The target is a DUF86 domain-containing protein from Archaea.

Target sequence: MMKIDRDVLLTRFKKMDNLIQNLKEIKKKPKDEFLSNYLLYLSTQRALEMCINICIDVGNHILSMNKNGKPETYGDIFTELSKLGLIDKELKEILIKMVKFRNLLGHLYMEISNEKIYEILQENLDDFNLFKKEIYSKFKEQLLNEK

Starting minibinder: MTNREKLQALKEEAENAKPSEYADVLFKLLKILAEVPKSEVAALEPYKKFFHPWVLKNIPPDGSQ

All structures and effects described here come from computer modelling and have not been checked by experiment.

The L56Q mutant ranks lower than the starting design. Leu56, in the binder's third helix, rests against target Leu42, and glutamine keeps that contact. A polar amide is probably just a poorer partner for a leucine.

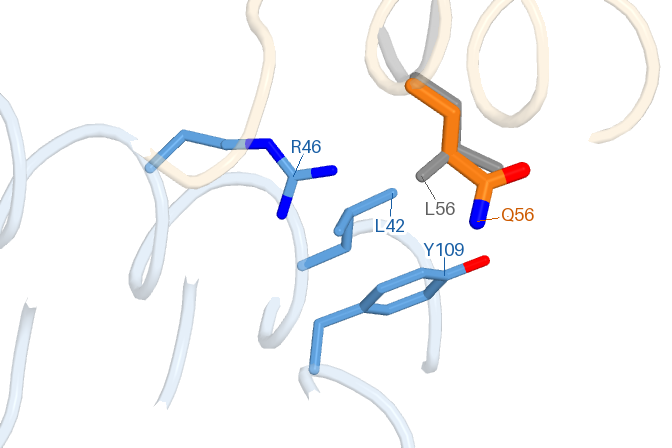
L56Q beside target Leu42, Arg46 and Tyr109, with the old side chain gray, the new one orange and target residues blue. Each close-up shows one of several predicted models, with close polar atoms joined by dashes; the text counts only contacts that most of the models share.

With L56V, the modelled interface deteriorates. Valine is nonpolar but shorter, and only grazes target Leu42 and Arg46, suggesting that reach matters here too. The starting design remains the current lead.

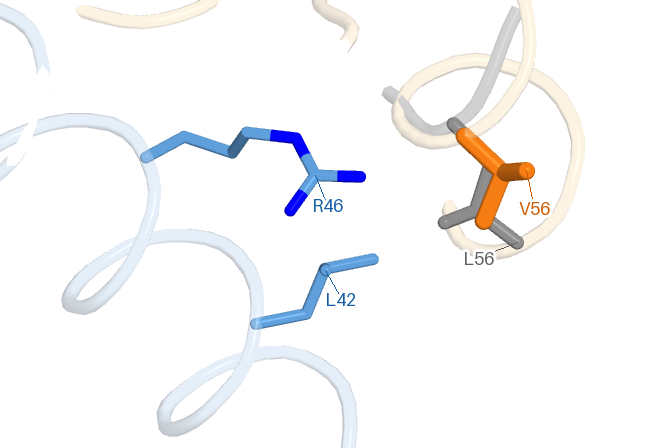
L56V with target Leu42 and Arg46.

E45L/L56F is expected to hurt badly. It replaces binder Glu45, which hydrogen-bonds to target Tyr38, and puts a bulky ring in place of the leucine against target Leu42. The model cannot place this mutant reliably, and either edit could be responsible.

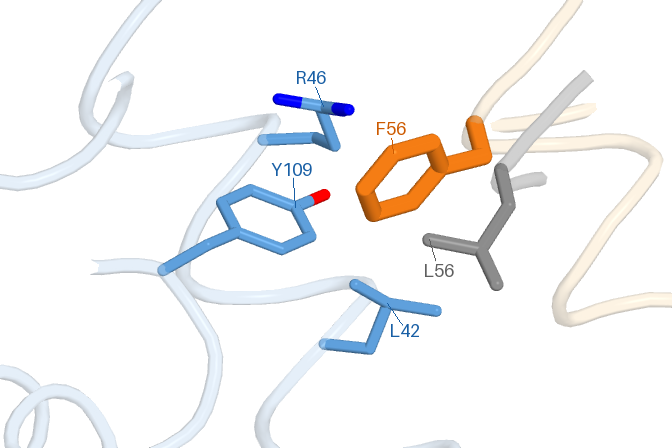
L56F with target Leu42, Arg46 and Tyr109.

L26I/L29Q ranks far lower. Both leucines belong to the binder's second helix, where Leu26 meets target Ser43 and Leu29 meets target Leu39. No dependable binding arrangement emerges, so the effects of branching near the backbone at 26 and polarity at 29 remain guesswork.

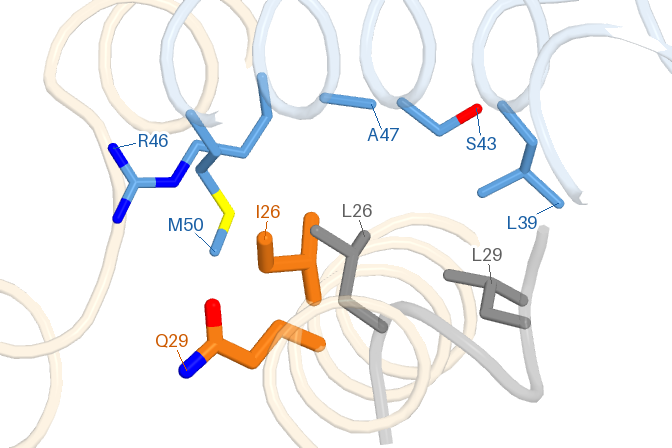
L26I/L29Q with target Leu39, Ser43, Arg46, Ala47 and Met50.

The modelled interface improves with V41I/P53D, which becomes the current lead. Both edits are in the third helix. Binder Val41 just brushes target Asn37, and isoleucine adds a light touch on Glu33, while position 53 has no lasting target contact as proline or aspartate. These contacts explain little, and neither edit can be credited alone.

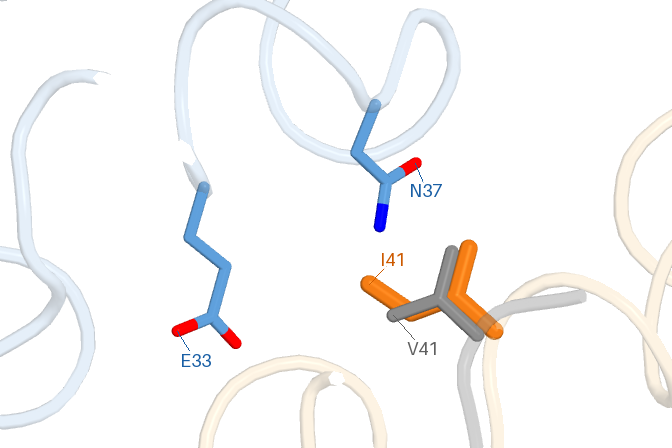
V41I with target Glu33 and Asn37.

L33R/K48L ranks far below the current lead. Binder Leu33 normally sits against target Leu39 and Leu40, and binder Lys48 against target Tyr38 and Leu39. The mutant's position on the target is uncertain. Forcing a charged arginine against two leucines is a plausible cause, though the edits are not tested separately.

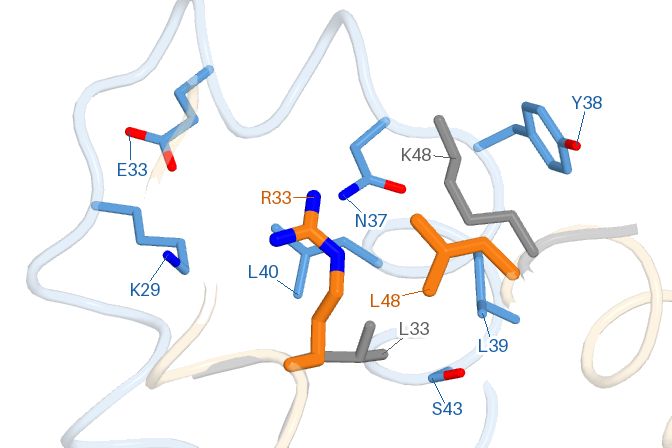
L33R/K48L laid onto the earlier design's pose, with target Lys29, Glu33, Asn37, Tyr38, Leu39, Leu40 and Ser43.

Under L30Y/K48I, the modelled interface deteriorates sharply. Binder Leu30 nestles among target Asn22, Ile26, Ser43 and Ala47, a space that may be too tight for tyrosine. However, the model finds no trustworthy placement, and the branched isoleucine replacing binder Lys48 could contribute as well.

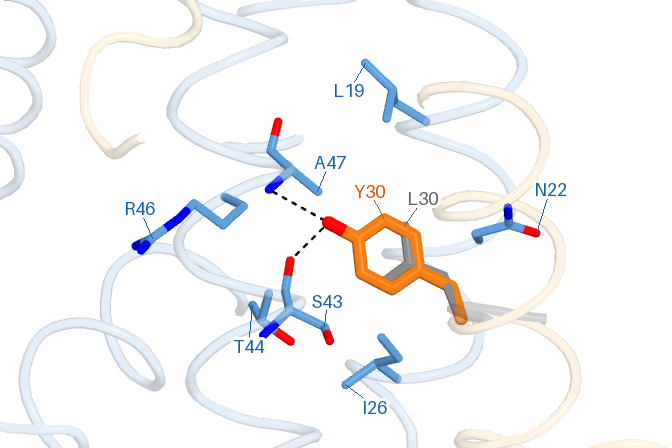
L30Y with target Leu19, Asn22, Ile26, Ser43, Thr44, Arg46 and Ala47.

K48E ranks about level with the current lead and is not kept. Glutamate lies against target Tyr38 and Leu39 as lysine does, so the sign of the charge seems unimportant. Other contacts reshuffle: binder His52 gains a hydrogen bond to target Tyr38, for example, while binder Leu29 and Leu56 lose their packing on target Leu39 and Leu42.

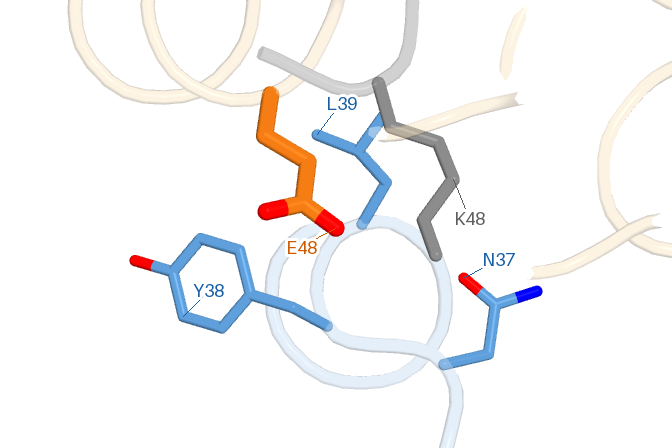
K48E with target Asn37, Tyr38 and Leu39.

P37R/E45L is expected to hurt considerably. Binder Pro37, in a loop, skims target Glu33, but arginine finds no stable partner. Leucine at 45 loses both the hydrogen bond and the packing that glutamate makes with target Tyr38, and binder Lys48 slips off target Leu39. E45L has now appeared in two much poorer mutants, making it suspect, though never on its own.

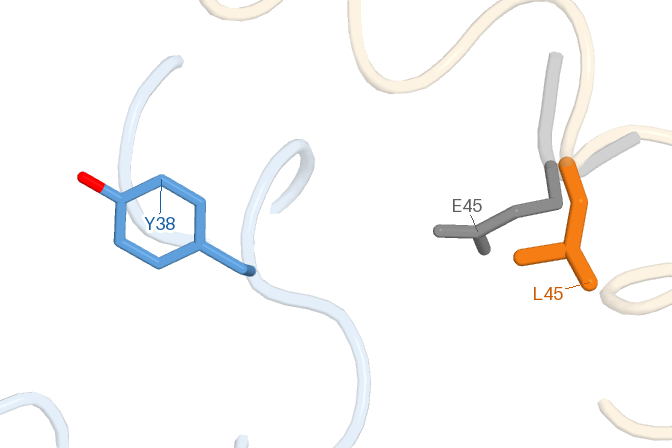
E45L with target Tyr38.

K48M ranks far higher and takes over as the current lead. Methionine covers the same target residues, Tyr38 and Leu39, and neighbouring binder Lys49 gains a backbone-mediated hydrogen bond to that tyrosine. Since lysine and glutamate perform alike, the likely benefit is having a long, uncharged side chain against this hydrophobic patch. The earlier leucine and isoleucine came with other edits, so they cannot settle whether shape matters too.

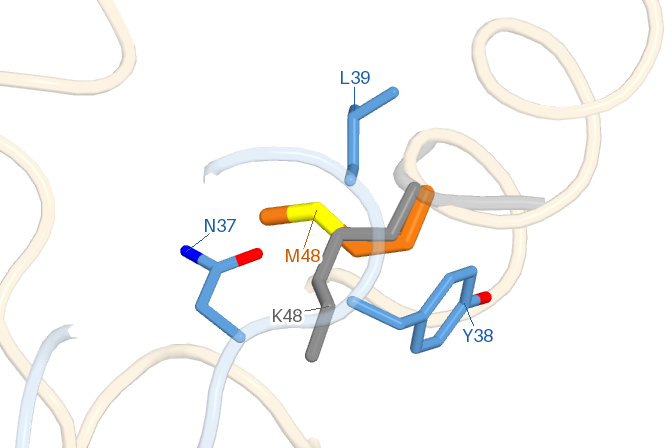
K48M with target Asn37, Tyr38 and Leu39.

V36S makes the modelled interface deteriorate. This binder loop residue hydrogen-bonds to target Lys29 through the backbone, which serine preserves, and binder Leu33 adds a similar bond. Yet binder Ile41 loses target Asn37, and binder Glu45 lets go of target Tyr38. Valine may therefore help indirectly, by positioning the helix that follows.

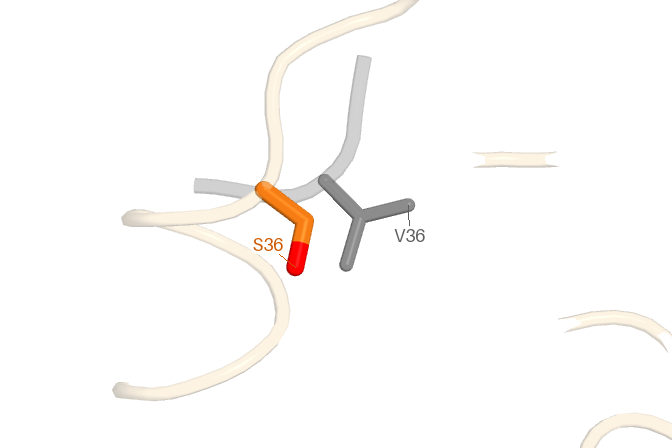
V36S, with no target residue near enough to be drawn.

K31L/M48F is expected to make little difference, and Met48 stays. Leucine at binder position 31 turns a glancing contact with target Asn22 into real packing, while phenylalanine at 48 reaches target Asn37 as well as Tyr38 and Leu39. Binder Lys38 gains a salt bridge to target Asp32, but binder Lys49 loses its hydrogen bond. A ring at 48 looks acceptable, at least in this pairing.

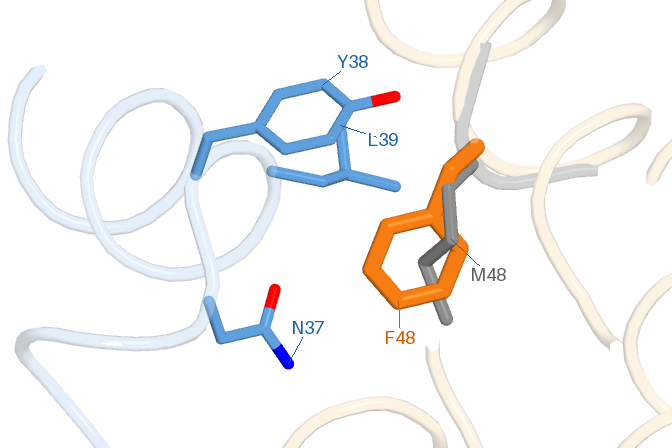
M48F with target Asn37, Tyr38 and Leu39.

A23I/L26F ranks higher and is carried forward as the current lead. Both edits enlarge side chains on the binder's second helix. Ala23 hardly reaches target Lys15 and Met50, whereas isoleucine settles against both. Phenylalanine at 26 extends from target Ser43 to Arg46, Ala47 and Met50. Binder Phe27 gives up target Lys15, while binder Lys38 gains the salt bridge to target Asp32. Fuller nonpolar coverage around Met50 probably explains the gain, though the credit cannot be divided between the edits.

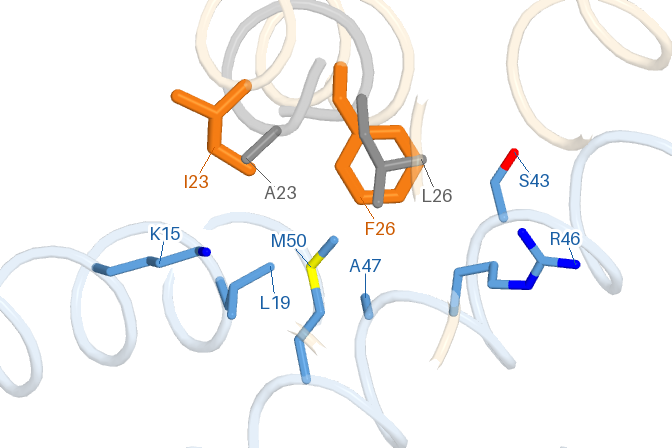
A23I/L26F with target Lys15, Leu19, Ser43, Arg46, Ala47 and Met50.

With L56I/I59V, the modelled interface is essentially unchanged, and the current lead stands. Isoleucine at 56 maintains the packing on target Leu42, consistent with a preference for a nonpolar side chain of leucine's size. Valine at binder loop position 59 retains the backbone hydrogen bond to target Arg46 and adds contact with Met50, without a net benefit.

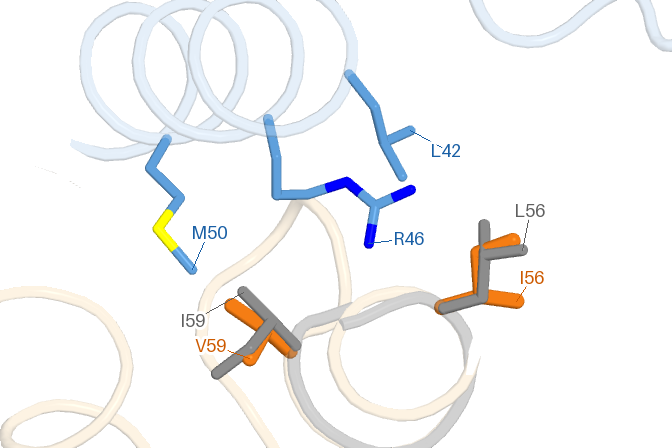
L56I/I59V with target Leu42, Arg46 and Met50.

H52Y ranks about the same and is set aside. Binder His52, in the third helix, lies against target Tyr38 and Leu42, and the larger tyrosine also reaches Leu39. Meanwhile binder Lys38 loses its salt bridge to target Asp32 and its packing on Glu33, which may cancel any gain.

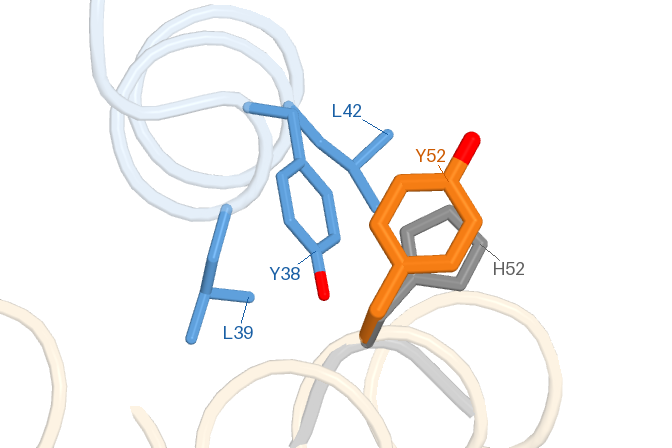
H52Y with target Tyr38, Leu39 and Leu42.

P61T/Q65I is expected neither to help nor to hurt, so the current lead is unchanged. In the binder's tail, Pro61 leans on target Arg46 and makes a backbone hydrogen bond to Asn53, whereas threonine only brushes those residues and Glu49. Isoleucine gives the previously unengaged position 65 packing on target Met50 and a backbone hydrogen bond to Lys15. Gains and losses may simply balance.

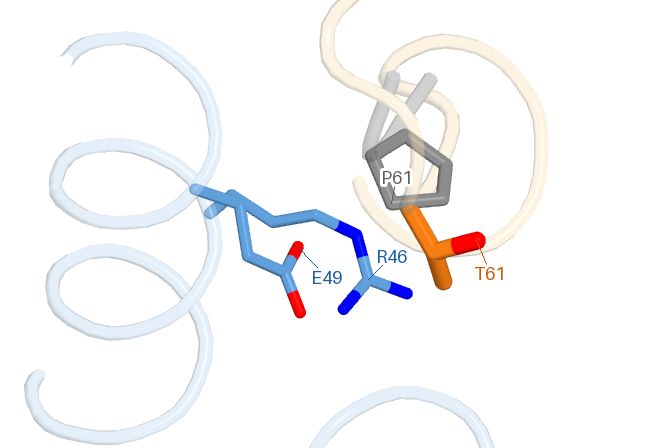
P61T with target Arg46 and Glu49.

D62S leaves the ranking much as it is and is not adopted. Binder Asp62 has a backbone hydrogen bond to target Asn53. Serine bonds to both Asn53 and Glu49 and touches target Arg102, but binder Pro61 loses its own bond to Asn53, and binder Ile41 loses target Ser36. The tail appears able to trade polar contacts with little consequence.

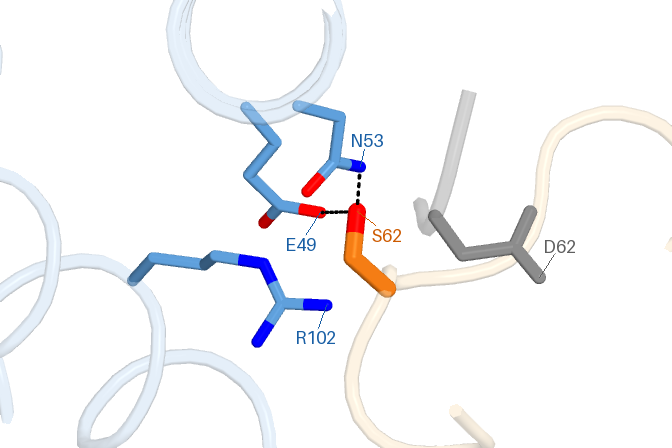
D62S with target Glu49, Asn53 and Arg102.

The best design overall is thus the lead reached with A23I/L26F, carrying A23I/L26F/V41I/K48M/P53D in total. It ranks far higher than the start, and its interface is predicted with confidence.

Final sequence: MTNREKLQALKEEAENAKPSEYIDVFFKLLKILAEVPKSEIAALEPYMKFFHDWVLKNIPPDGSQ

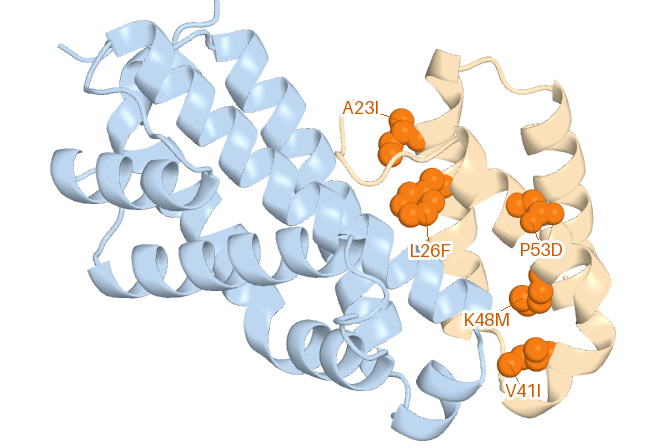
The whole final complex, with the target pale blue, the binder pale orange and side chains that differ from the start as orange spheres.

For this target, the predictions favor two binder helices that present mostly nonpolar side chains. On the second helix, that means larger residues such as Ile23 and Phe26 near target Met50, Phe27 against target Asn18 and Leu19, and leucines at 29, 30 and 33 covering target Ile26, Leu39, Leu40 and Ser43. On the third, target Tyr38, Leu39 and Leu42 are best met by uncharged methionine at 48, rings at 51 and 52, and a leucine-sized hydrophobe at 56. The clearest single gain comes from Met48.

Around that core, the predictions favor keeping binder Val36 in the loop and Glu45 bonded to target Tyr38. Binder Lys38 supplies a salt bridge to target Asp32, and the tail, which contacts target Arg46 and Asn53, tolerates several edits. They argue against charge at 48, a polar or shorter residue at 56, and serine at 36. Glutamine at 29, tyrosine at 30, arginine at 33 and leucine at 45 also look risky, although that evidence comes only from paired edits.